Antibody Fv variants against the Cry22Aa Ig-like domain-containing protein

The target was the bacterial pesticidal crystal protein Cry22Aa Ig-like domain-containing protein.

Target sequence: MNKLLQSLSALGVSATLVTPNLNADATTNTTPQIKGANDIVIKKGQDYNLLNGISAFDKEDGDLTDKIKVDGQIDTSKSGKYQIKYHVTDSDGAIKISTRYIEVK

Starting Fv: VH: EVQLVQSGAEVKKPGESLKISCKGSGYSFTYKWIAWVRQMPGKGLEWMGMIYPDDDDTRYSPSFQGQVTISADKSITTAYLQWSSLKASDTAMYYCARDESDPQDGLGYWGQGTLVTVSS VL: DIVMTQTPLSSPVTLGQPASISCRSSQSLLSDRGDNLLSWLQQRPGQPPRLLIYKASNRASGVPDRFSGSGAGTDFTLKISRVEAEDVGVYYCMQHVSKPGTFGGGTKVEIK

The two are predicted to dock like this:
């Protein structure tokens, strides 16, 4: 009970706070963020690094850019839309997934 | 035809080391988390930990931190669970499992299990 | 850790009758994408676990439509509309908001 009140400094007032053993609140406020995963168009035959311009940040962990995991691939020799998923997991185990489409024309 | 094939049953004595394996096929092993799950005799399922083979990002549930080592070898698409010194209380069924499609889709693929028996 | 609490511990049912299993989490399982990251697993006697339901209500491939999941936030339910002999086993809820996730304690479904 007291530990939960410390993590929720605005509470002061939660008289009905009867909880089982809660260790951490995995609310959206602690979820990492991924930036730069916007849809783009590239030319057929263009080299493209899937991590270029992609960054990740977490309020508690700070910069997580070097921890970004990539699922998916592109074939720049073939026209089409390719789905790429970026995901990062912070030190508390909270996960963020960002999806982009890369079109090869 | 995603498959997870585990190594065979083990009978060991306390104090011995052990490394059991989970070989993945039919998918890109490098870019999927592999989880290890313990089931003690007559008990429920427990997440032990998991590994992402691409970068060896390894996560342990708190009660298993420091108790086992999880590793992977991408070149042979195999994940491992390892003890440096077995205890009788390590007697259990051990499963490997993989997420369905992405990390938020649940554990959709399971190995057949490896029974580890540790007794004097 | 997120604590997952299942009830009942045991659910004896008559063949052809419904079964209902409850799972409560100590925290919301709602993701920032709007999905409830709660799965249901079935473990038949002597077999590995099998995914039945993911994201609270989606049936996995090959799962009969007599299985349904519902709920949101912290309260979830698995229903079997008409229990068949092959449904005997232990059912687990599982959260994967975090890596690693956690399991509920299990509910044994058996024919009485």
């Amino acid at each position: 009970m007291n530990k939960l009140l410390q993590s929720l400094s605005a509470l002061g007032v939660s008289a009905t706070l009867v909880t089982p053993n809660l260790n951490a609140d995995a609310t959206t406020n602690t979820t990492p963020q991924i930036k730069g995963a916007n849809d783009i168009v590239i030319k057929k035959g263009q080299d493209y690094n899937l991590l270029n311009g992609i960054s990740a940040f977490d309020k508690e962990d700070g910069d997580l850019t070097d921890k970004i995991k990539v699922d998916g691939q592109i074939d720049t020799s073939k026209s089409g839309k390719y789905q790429i998923k970026y995901h990062v997991t912070d030190s508390d185990g909270a996960i963020k997934i960002s999806t982009r489409y890369i079109e090869v024309k | 035809e995603v498959q997870l094939v585990q190594s065979g049953a083990e009978v060991k004595k306390p104090g011995e080391s052990l490394k059991i394996s989970c070989k993945g096929s039919g998918y890109s092993f490098t870019y999927k988390w592999i989880a290890w799950v313990r089931q003690m005799p007559g008990k429920g399922l427990e997440w032990m930990g998991m590994i992402y083979p691409d970068d060896d990002d390894t996560r342990y549930s708190p009660s298993f931190q420091g108790q086992v080592t999880i590793s992977a070898d991408k070149s042979i698409t195999t994940a491992y669970l390892q003890w440096s010194s077995l205890k009788a209380s390590d007697t259990a069924m051990y499963y490997c499992a993989r997420d369905e499609s992405d990390p938020q889709d649940g554990l959709g693929y399971w190995g057949q299990g490896t029974l580890v028996t540790v007794s004097s | 850790d997120i604590v997952m609490t299942q009830t009942p511990l045991s659910s004896p049912v008559t063949l052809g009758q419904p079964a209902s299993i409850s799972c409560r989490s100590s925290q919301s399982l709602l993701s920032d994408r709007g999905d409830n990251l709660l799965s249901w697993l079935q473990q038949r006697p002597g077999q590995p676990p099998r995914l039945l339901i993911y994201k609270a209500s989606n049936r996995a491939s090959g799962v009969p439509d007599r299985f349904s999941g519902s709920g949101a936030g912290t309260d979830f339910t698995l229903k079997i509309s008409r229990v068949e002999a092959e449904d005997v086993g232990v059912y687990y809820c599982m959260q994967h908001v975090s890596k690693p996730g956690t399991f509920g304690g299990g509910t044994k479904v058996e024919i009485k």

Every structure and effect described here came from a prediction of the complex and a computed assessment of its interface, not from measurement.

Round 1 tried heavy-chain D102S (numbering runs sequentially along each chain), which came out behind the starting template in the prediction. Asp102, in CDR-H3, had formed a salt bridge with target Lys85. Serine is shorter and neutral, so it probably could not replace that pairing, and the variant had no reliable docked position.

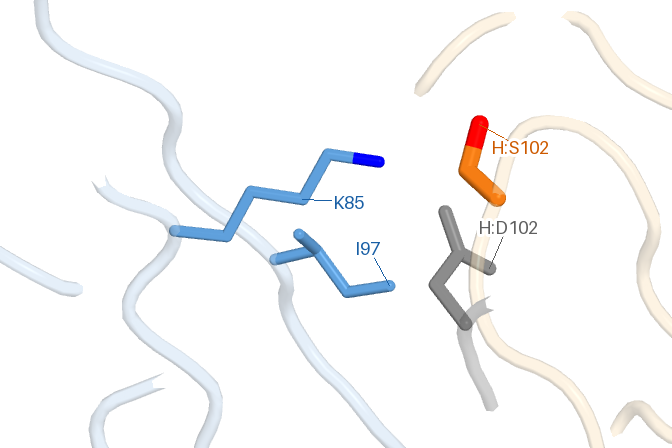
Heavy-chain D102S overlaid on the template pose near target Lys85 and Ile97, with the old side chain gray, the new one orange and target residues blue. These views use one predicted model apiece and draw its polar contacts as dashes; the text counts only contacts that most of the models share.

Round 2, heavy-chain Y52F+D102S, was far inferior by the score. Tyr52 in CDR-H2 had rested against target Lys69 and His87, and the variant could not be placed with confidence. The drop exceeded that of D102S alone, suggesting that the tyrosine hydroxyl mattered.

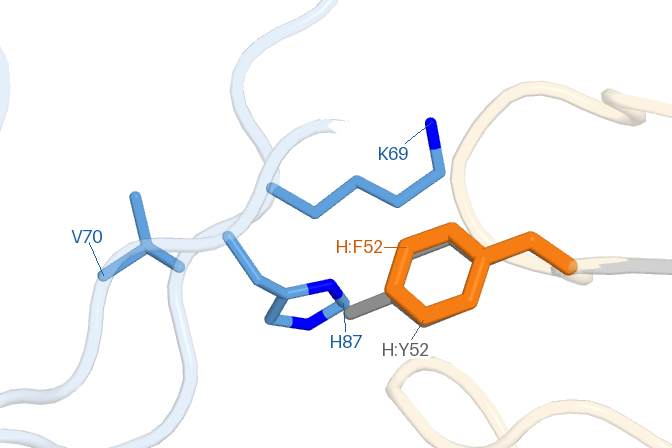
Heavy-chain Y52F overlaid on the template pose, with target Lys69, Val70 and His87.

With heavy-chain W33T in round 3, the modelled interaction got much weaker. Trp33 in CDR-H1 had lain against target Lys69. An indole can cover the hydrocarbon stretch of a lysine as a small threonine cannot, which may be why no convincing pose emerged.

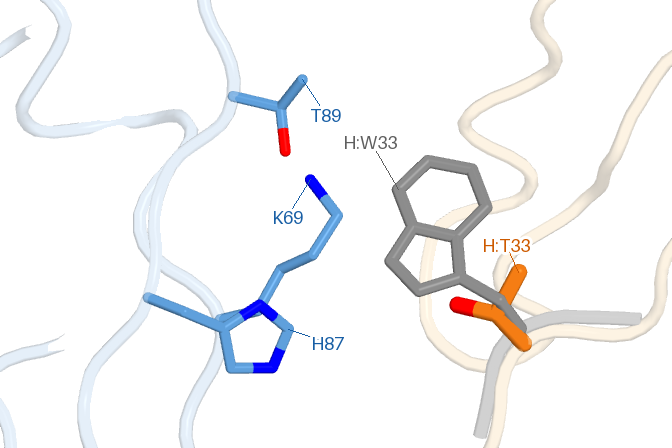
Heavy-chain W33T on the template pose, beside target Lys69, His87 and Thr89.

In round 4, heavy-chain D55W was computed to be strongly unfavorable. Asp55 in CDR-H2 had made a salt bridge with the same target Lys69. Tryptophan removed the charge and added bulk, and the docking became uncertain.

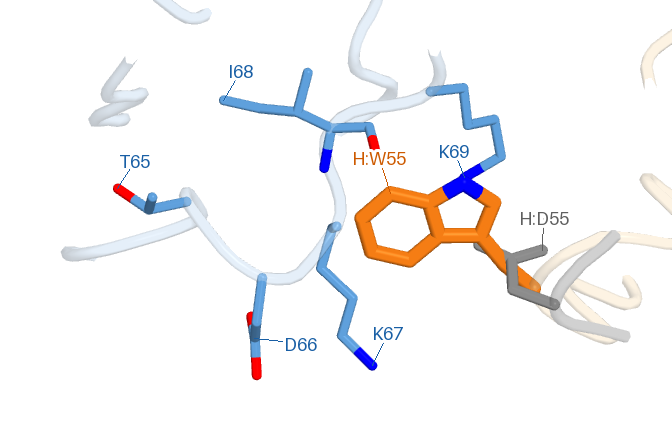
Heavy-chain D55W on the template pose, alongside target Thr65 through Lys69.

Round 5 combined heavy-chain D102E+P103M and came out far behind in the prediction. Next to the Asp102 salt bridge, Pro103 had nestled against target His87, Ile95 and Ile97. Glutamate kept the charge but lengthened the reach, while methionine gave up proline's rigidity. Either could have disturbed CDR-H3, and there was no dependable pose to inspect.

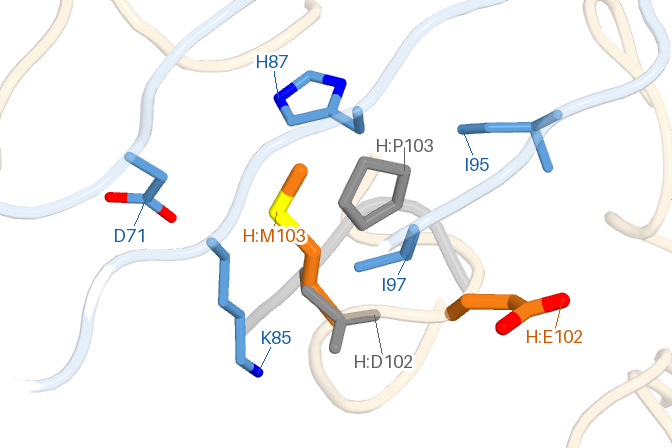
Heavy-chain D102E+P103M on the template pose, with target Asp71, Lys85, His87, Ile95 and Ile97.

Round 6 tried light-chain S98K, and the modelled interaction got much stronger. Ser98 in CDR-L3 had only grazed target Gly93, whereas lysine packed against it, and the pose shifted. The longer side chain also brought a positive charge toward target Asp92, which plausibly helped. This variant became the template.

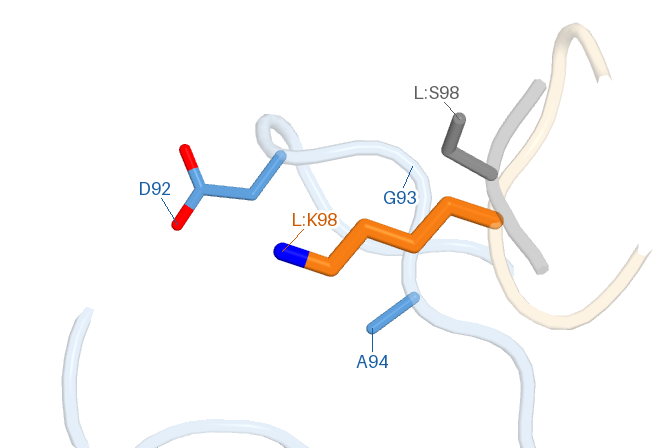
Light-chain S98K beside target Asp92, Gly93 and Ala94.

Round 7 repeated heavy-chain D102S on the new template and was far inferior by the score. Here Asp102 had packed against target Lys85 and Ile97 as well as pairing with the lysine's charge. With serine the placement was again unreliable, so light-chain Lys98 evidently did not make this aspartate dispensable.

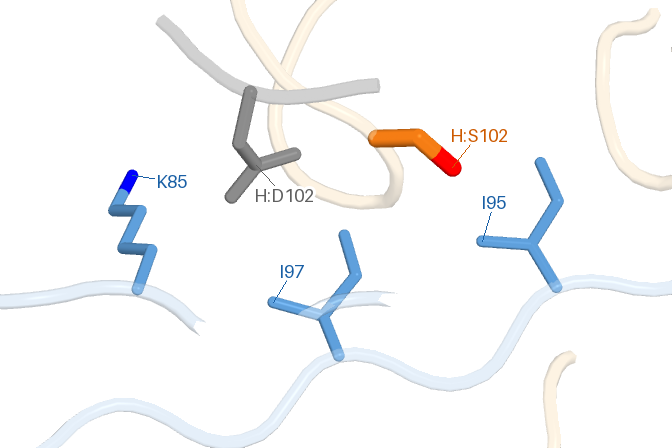
Heavy-chain D102S overlaid on the template pose, with target Lys85, Ile95 and Ile97.

Heavy-chain Y31S, in round 8, came out ahead in the prediction. Tyr31 in CDR-H1 had merely brushed target Val70 and Asp71, while serine formed a hydrogen bond with Asp71. A small polar residue seemed to suit this spot better than a large ring doing little work. The mutation was carried forward.

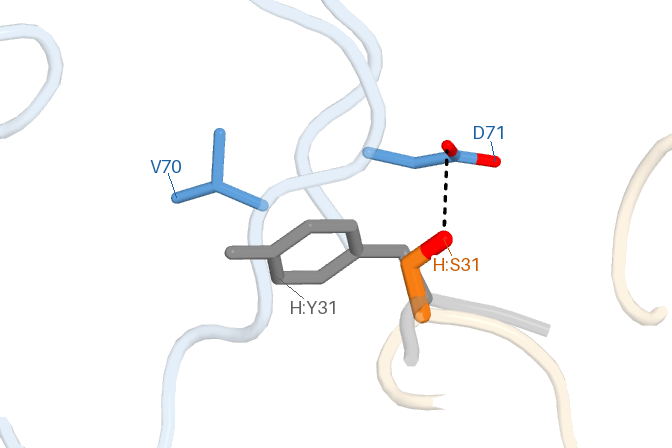
Heavy-chain Y31S next to target Val70 and Asp71.

Round 9 introduced heavy-chain D55M, which was computed to be highly unfavorable. It removed the salt bridge to target Lys69 and left no trustworthy pose. Since flexible methionine fared poorly just as tryptophan had, the missing charge was a likelier cause than ring bulk.

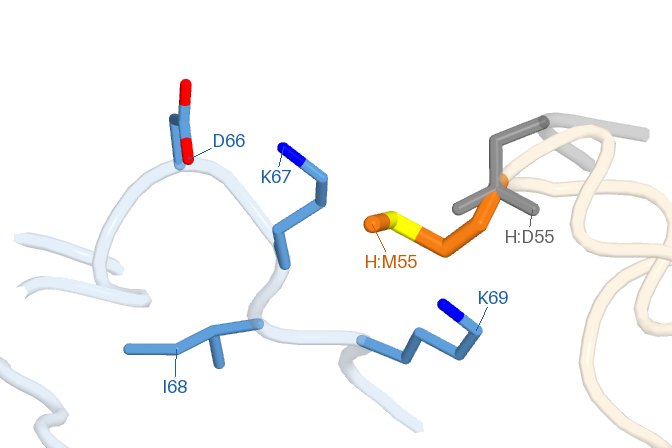
Heavy-chain D55M on the template pose, near target Asp66 through Lys69.

In round 10, heavy-chain S31T finished about level with the template in the prediction. Threonine lost the hydrogen bond and only skimmed target Val70 and Asp71. Serine's advantage over tyrosine may therefore have owed more to small size than to that bond. The template kept Ser31.

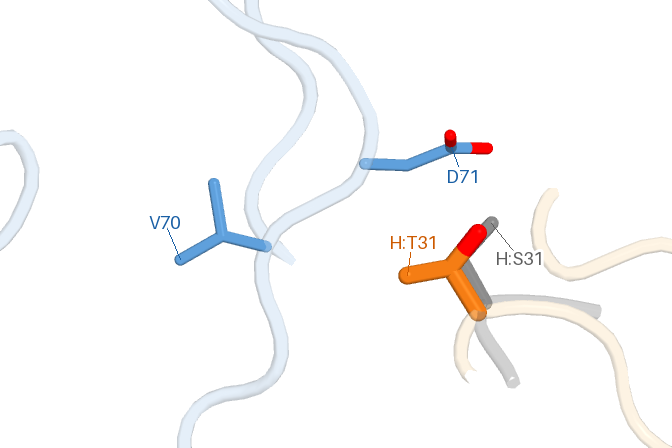
Heavy-chain S31T with target Val70 and Asp71.

Round 11, the light-chain reversion K98S, made the modelled interaction much weaker. In this template Lys98 had a salt bridge with target Asp92 in addition to its packing on Gly93. Serine retained just a glancing contact with Gly93 and the pose moved, supporting the case for a long, positive side chain.

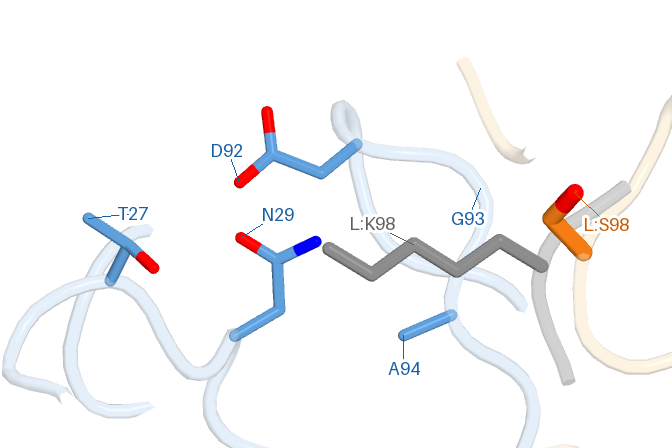
Light-chain K98S among target Thr27, Asn29, Asp92, Gly93 and Ala94.

Heavy-chain W33Q followed in round 12 and came out far behind in the prediction. Glutamine held no lasting contact with the target, the pose shifted, and heavy-chain Asp57 also stopped packing against target Lys69. Together with W33T, this suggested that the broad ring helped organize the residues around that lysine.

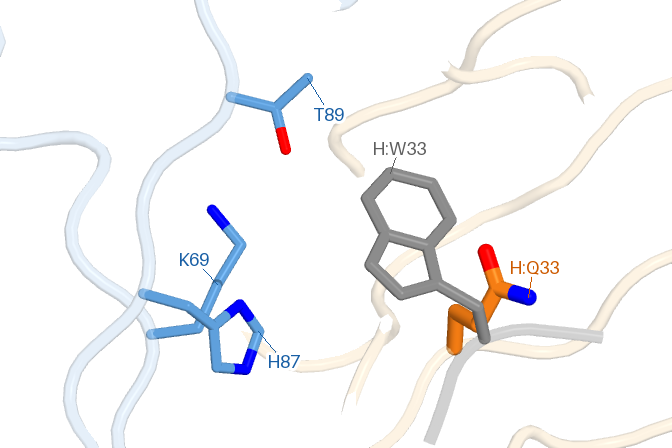
Heavy-chain W33Q near target Lys69, His87 and Thr89.

Round 13 paired heavy-chain K32N+D55Y and was greatly inferior by the score. Two salt bridges were removed, from Lys32 to target Asp71 and from Asp55 to target Lys69, and the complex could not be modelled confidently. Replacing Asp55 alone had already been costly, so the share due to K32N remained unknown.

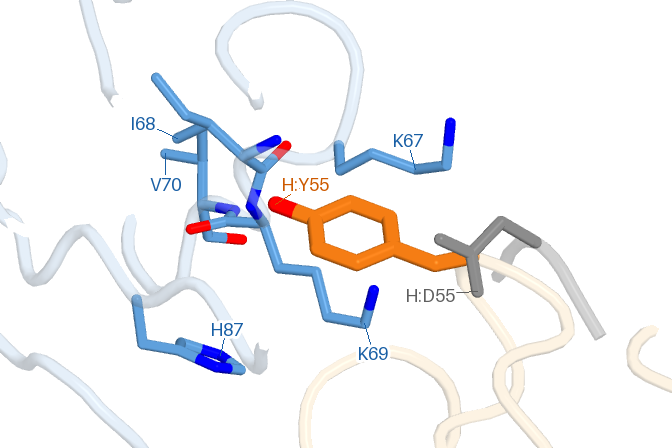
Heavy-chain D55Y on the template pose, with target Lys67 through Val70 and His87.

In round 14, light-chain R33D+H96N was computed to be favorable. Arg33 in CDR-L1 had leaned on target Ile97, whereas Asp33 formed a salt bridge with target Lys96, and neighboring light-chain Asp32 gained packing against target Thr31. Light-chain position 96 made only marginal contact with target Ile95 before and after. The charge reversal near a lysine offered the more visible explanation, but neither mutation was tested alone. Both entered the template.

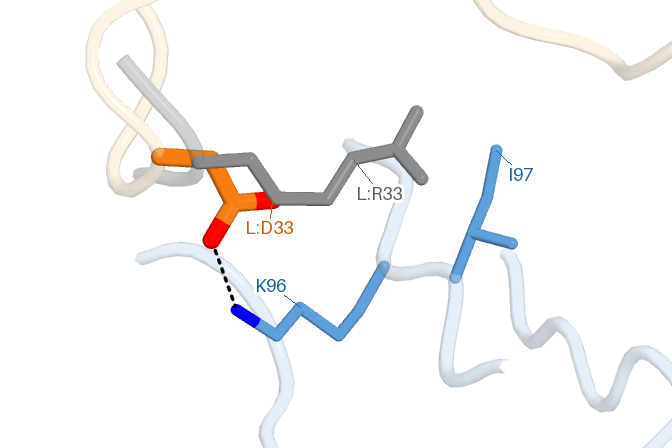
Light-chain R33D beside target Lys96 and Ile97.

Round 15 tried heavy-chain R59T + light-chain K98Q, and the modelled interaction weakened sharply. Arg59 in CDR-H2 had hydrogen-bonded to the backbone of target Thr89 and Asp90 and packed against Thr89, while threonine made no consistent contact. Gln98 still lay against target Gly93 but lacked the salt bridge to Asp92. Elsewhere, heavy-chain Trp33 gained a hydrogen bond to target His87, and heavy-chain Pro103 lost its packing on target Ile97. The loss of either long, basic side chain could have accounted for the drop.

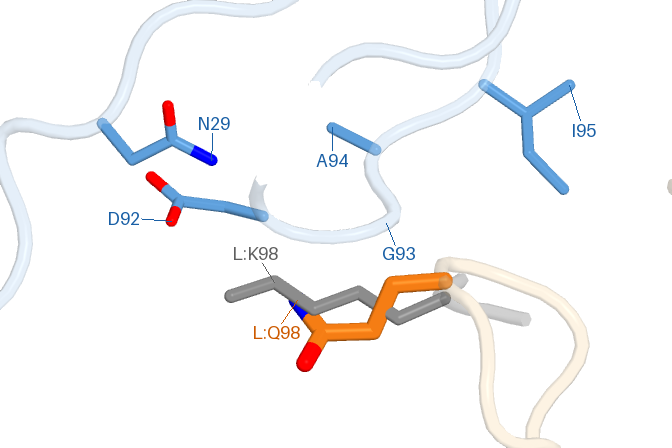
Light-chain K98Q with target Asn29 and Asp92 through Ile95.

Round 16, heavy-chain Y52A+Q104R, came out behind in the prediction. Ala52 still touched target Lys69 but lost tyrosine's packing and hydrogen bond with His87. In CDR-H3, Gln104 had covered target Ile95 and Ile97, and arginine kept only Ile95. Heavy-chain Asp57 let go of target Lys69, while heavy-chain Asp54 and Asp55 gained salt bridges to target Lys69 and Lys67, respectively. Heavy-chain Ser31 traded packing on target Asp71 for a backbone hydrogen bond with His87. These new contacts apparently did not repay the losses.

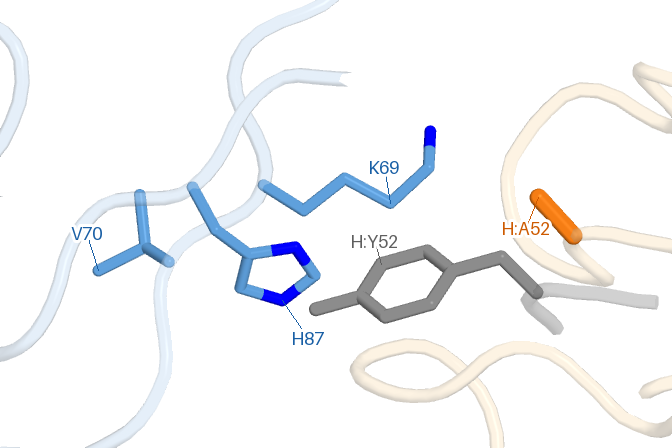
Heavy-chain Y52A near target Lys69, Val70 and His87.

Heavy-chain D57W+Q104M, in round 17, was far inferior by the score. Trp57 lay against target Lys69 and Thr89 but could not reproduce aspartate's salt bridge to Lys69. Heavy-chain Trp33 also lost its packing on that lysine, and heavy-chain Arg59 its hydrogen bond to the target Thr89 backbone. Met104 preserved both isoleucine contacts, making D57W the likelier cause, although it was not isolated.

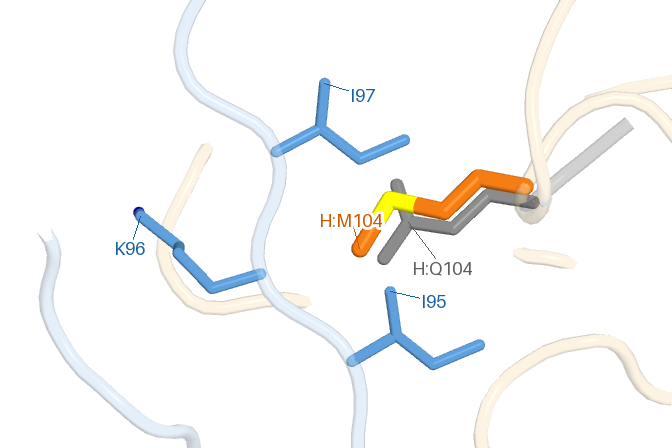
Heavy-chain Q104M alongside target Ile95, Lys96 and Ile97.

Round 18 combined heavy-chain P103S + light-chain K98T and was computed to be very unfavorable. Proline's packing against target His87 and Ile97 gave way to faint contacts with Lys85 and Ile97. Thr98 stayed against target Gly93 without a salt bridge to Asp92. Heavy-chain Asp102 gained a backbone hydrogen bond with target Lys85 but approached the like charge of target Asp71, and light-chain Lys99 picked up packing on target Thr89. Both mutations may have contributed.

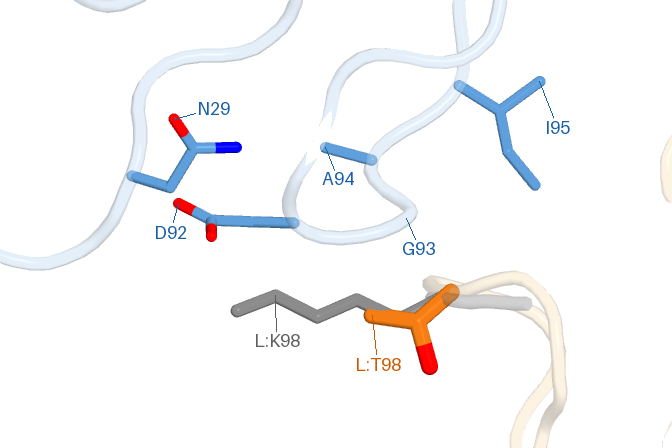
Light-chain K98T with target Asn29 and Asp92 through Ile95.

The best design overall was the round 14 template, carrying heavy-chain Y31S and light-chain R33D+H96N+S98K. It came out far ahead of the start in the prediction, with a confidently modelled interface.

Final Fv: VH: EVQLVQSGAEVKKPGESLKISCKGSGYSFTSKWIAWVRQMPGKGLEWMGMIYPDDDDTRYSPSFQGQVTISADKSITTAYLQWSSLKASDTAMYYCARDESDPQDGLGYWGQGTLVTVSS VL: DIVMTQTPLSSPVTLGQPASISCRSSQSLLSDDGDNLLSWLQQRPGQPPRLLIYKASNRASGVPDRFSGSGAGTDFTLKISRVEAEDVGVYYCMQNVKKPGTFGGGTKVEIK

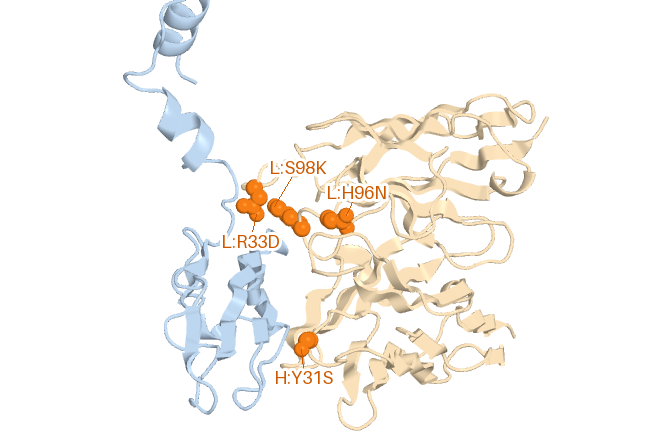
The whole final complex, with the target pale blue, the binder pale orange and the side chains that differ from the start as orange spheres.

The predictions favored a binder that matched the charges on this target's strands and an adjoining loop. Target Lys69 was best served by heavy-chain aspartates at 55 and 57 together with the rings of Trp33 and Tyr52, the latter also hydrogen-bonding to target His87. Heavy-chain Asp102 paired with target Lys85, and light-chain Lys98, the clearest single gain, with target Asp92. Heavy-chain position 31 preferred a small polar residue, either serine or threonine.

With support only from combined mutations, the predictions also favored light-chain Asp33 opposite target Lys96, heavy-chain Lys32 opposite target Asp71, heavy-chain Arg59 reaching the target backbone at Thr89 and Asp90, and heavy-chain Pro103 and Gln104 over the target's His87, Ile95 and Ile97 patch. They argued against neutralizing the salt bridges, shrinking the aromatics around target Lys69, or swapping the aspartates there for large uncharged side chains.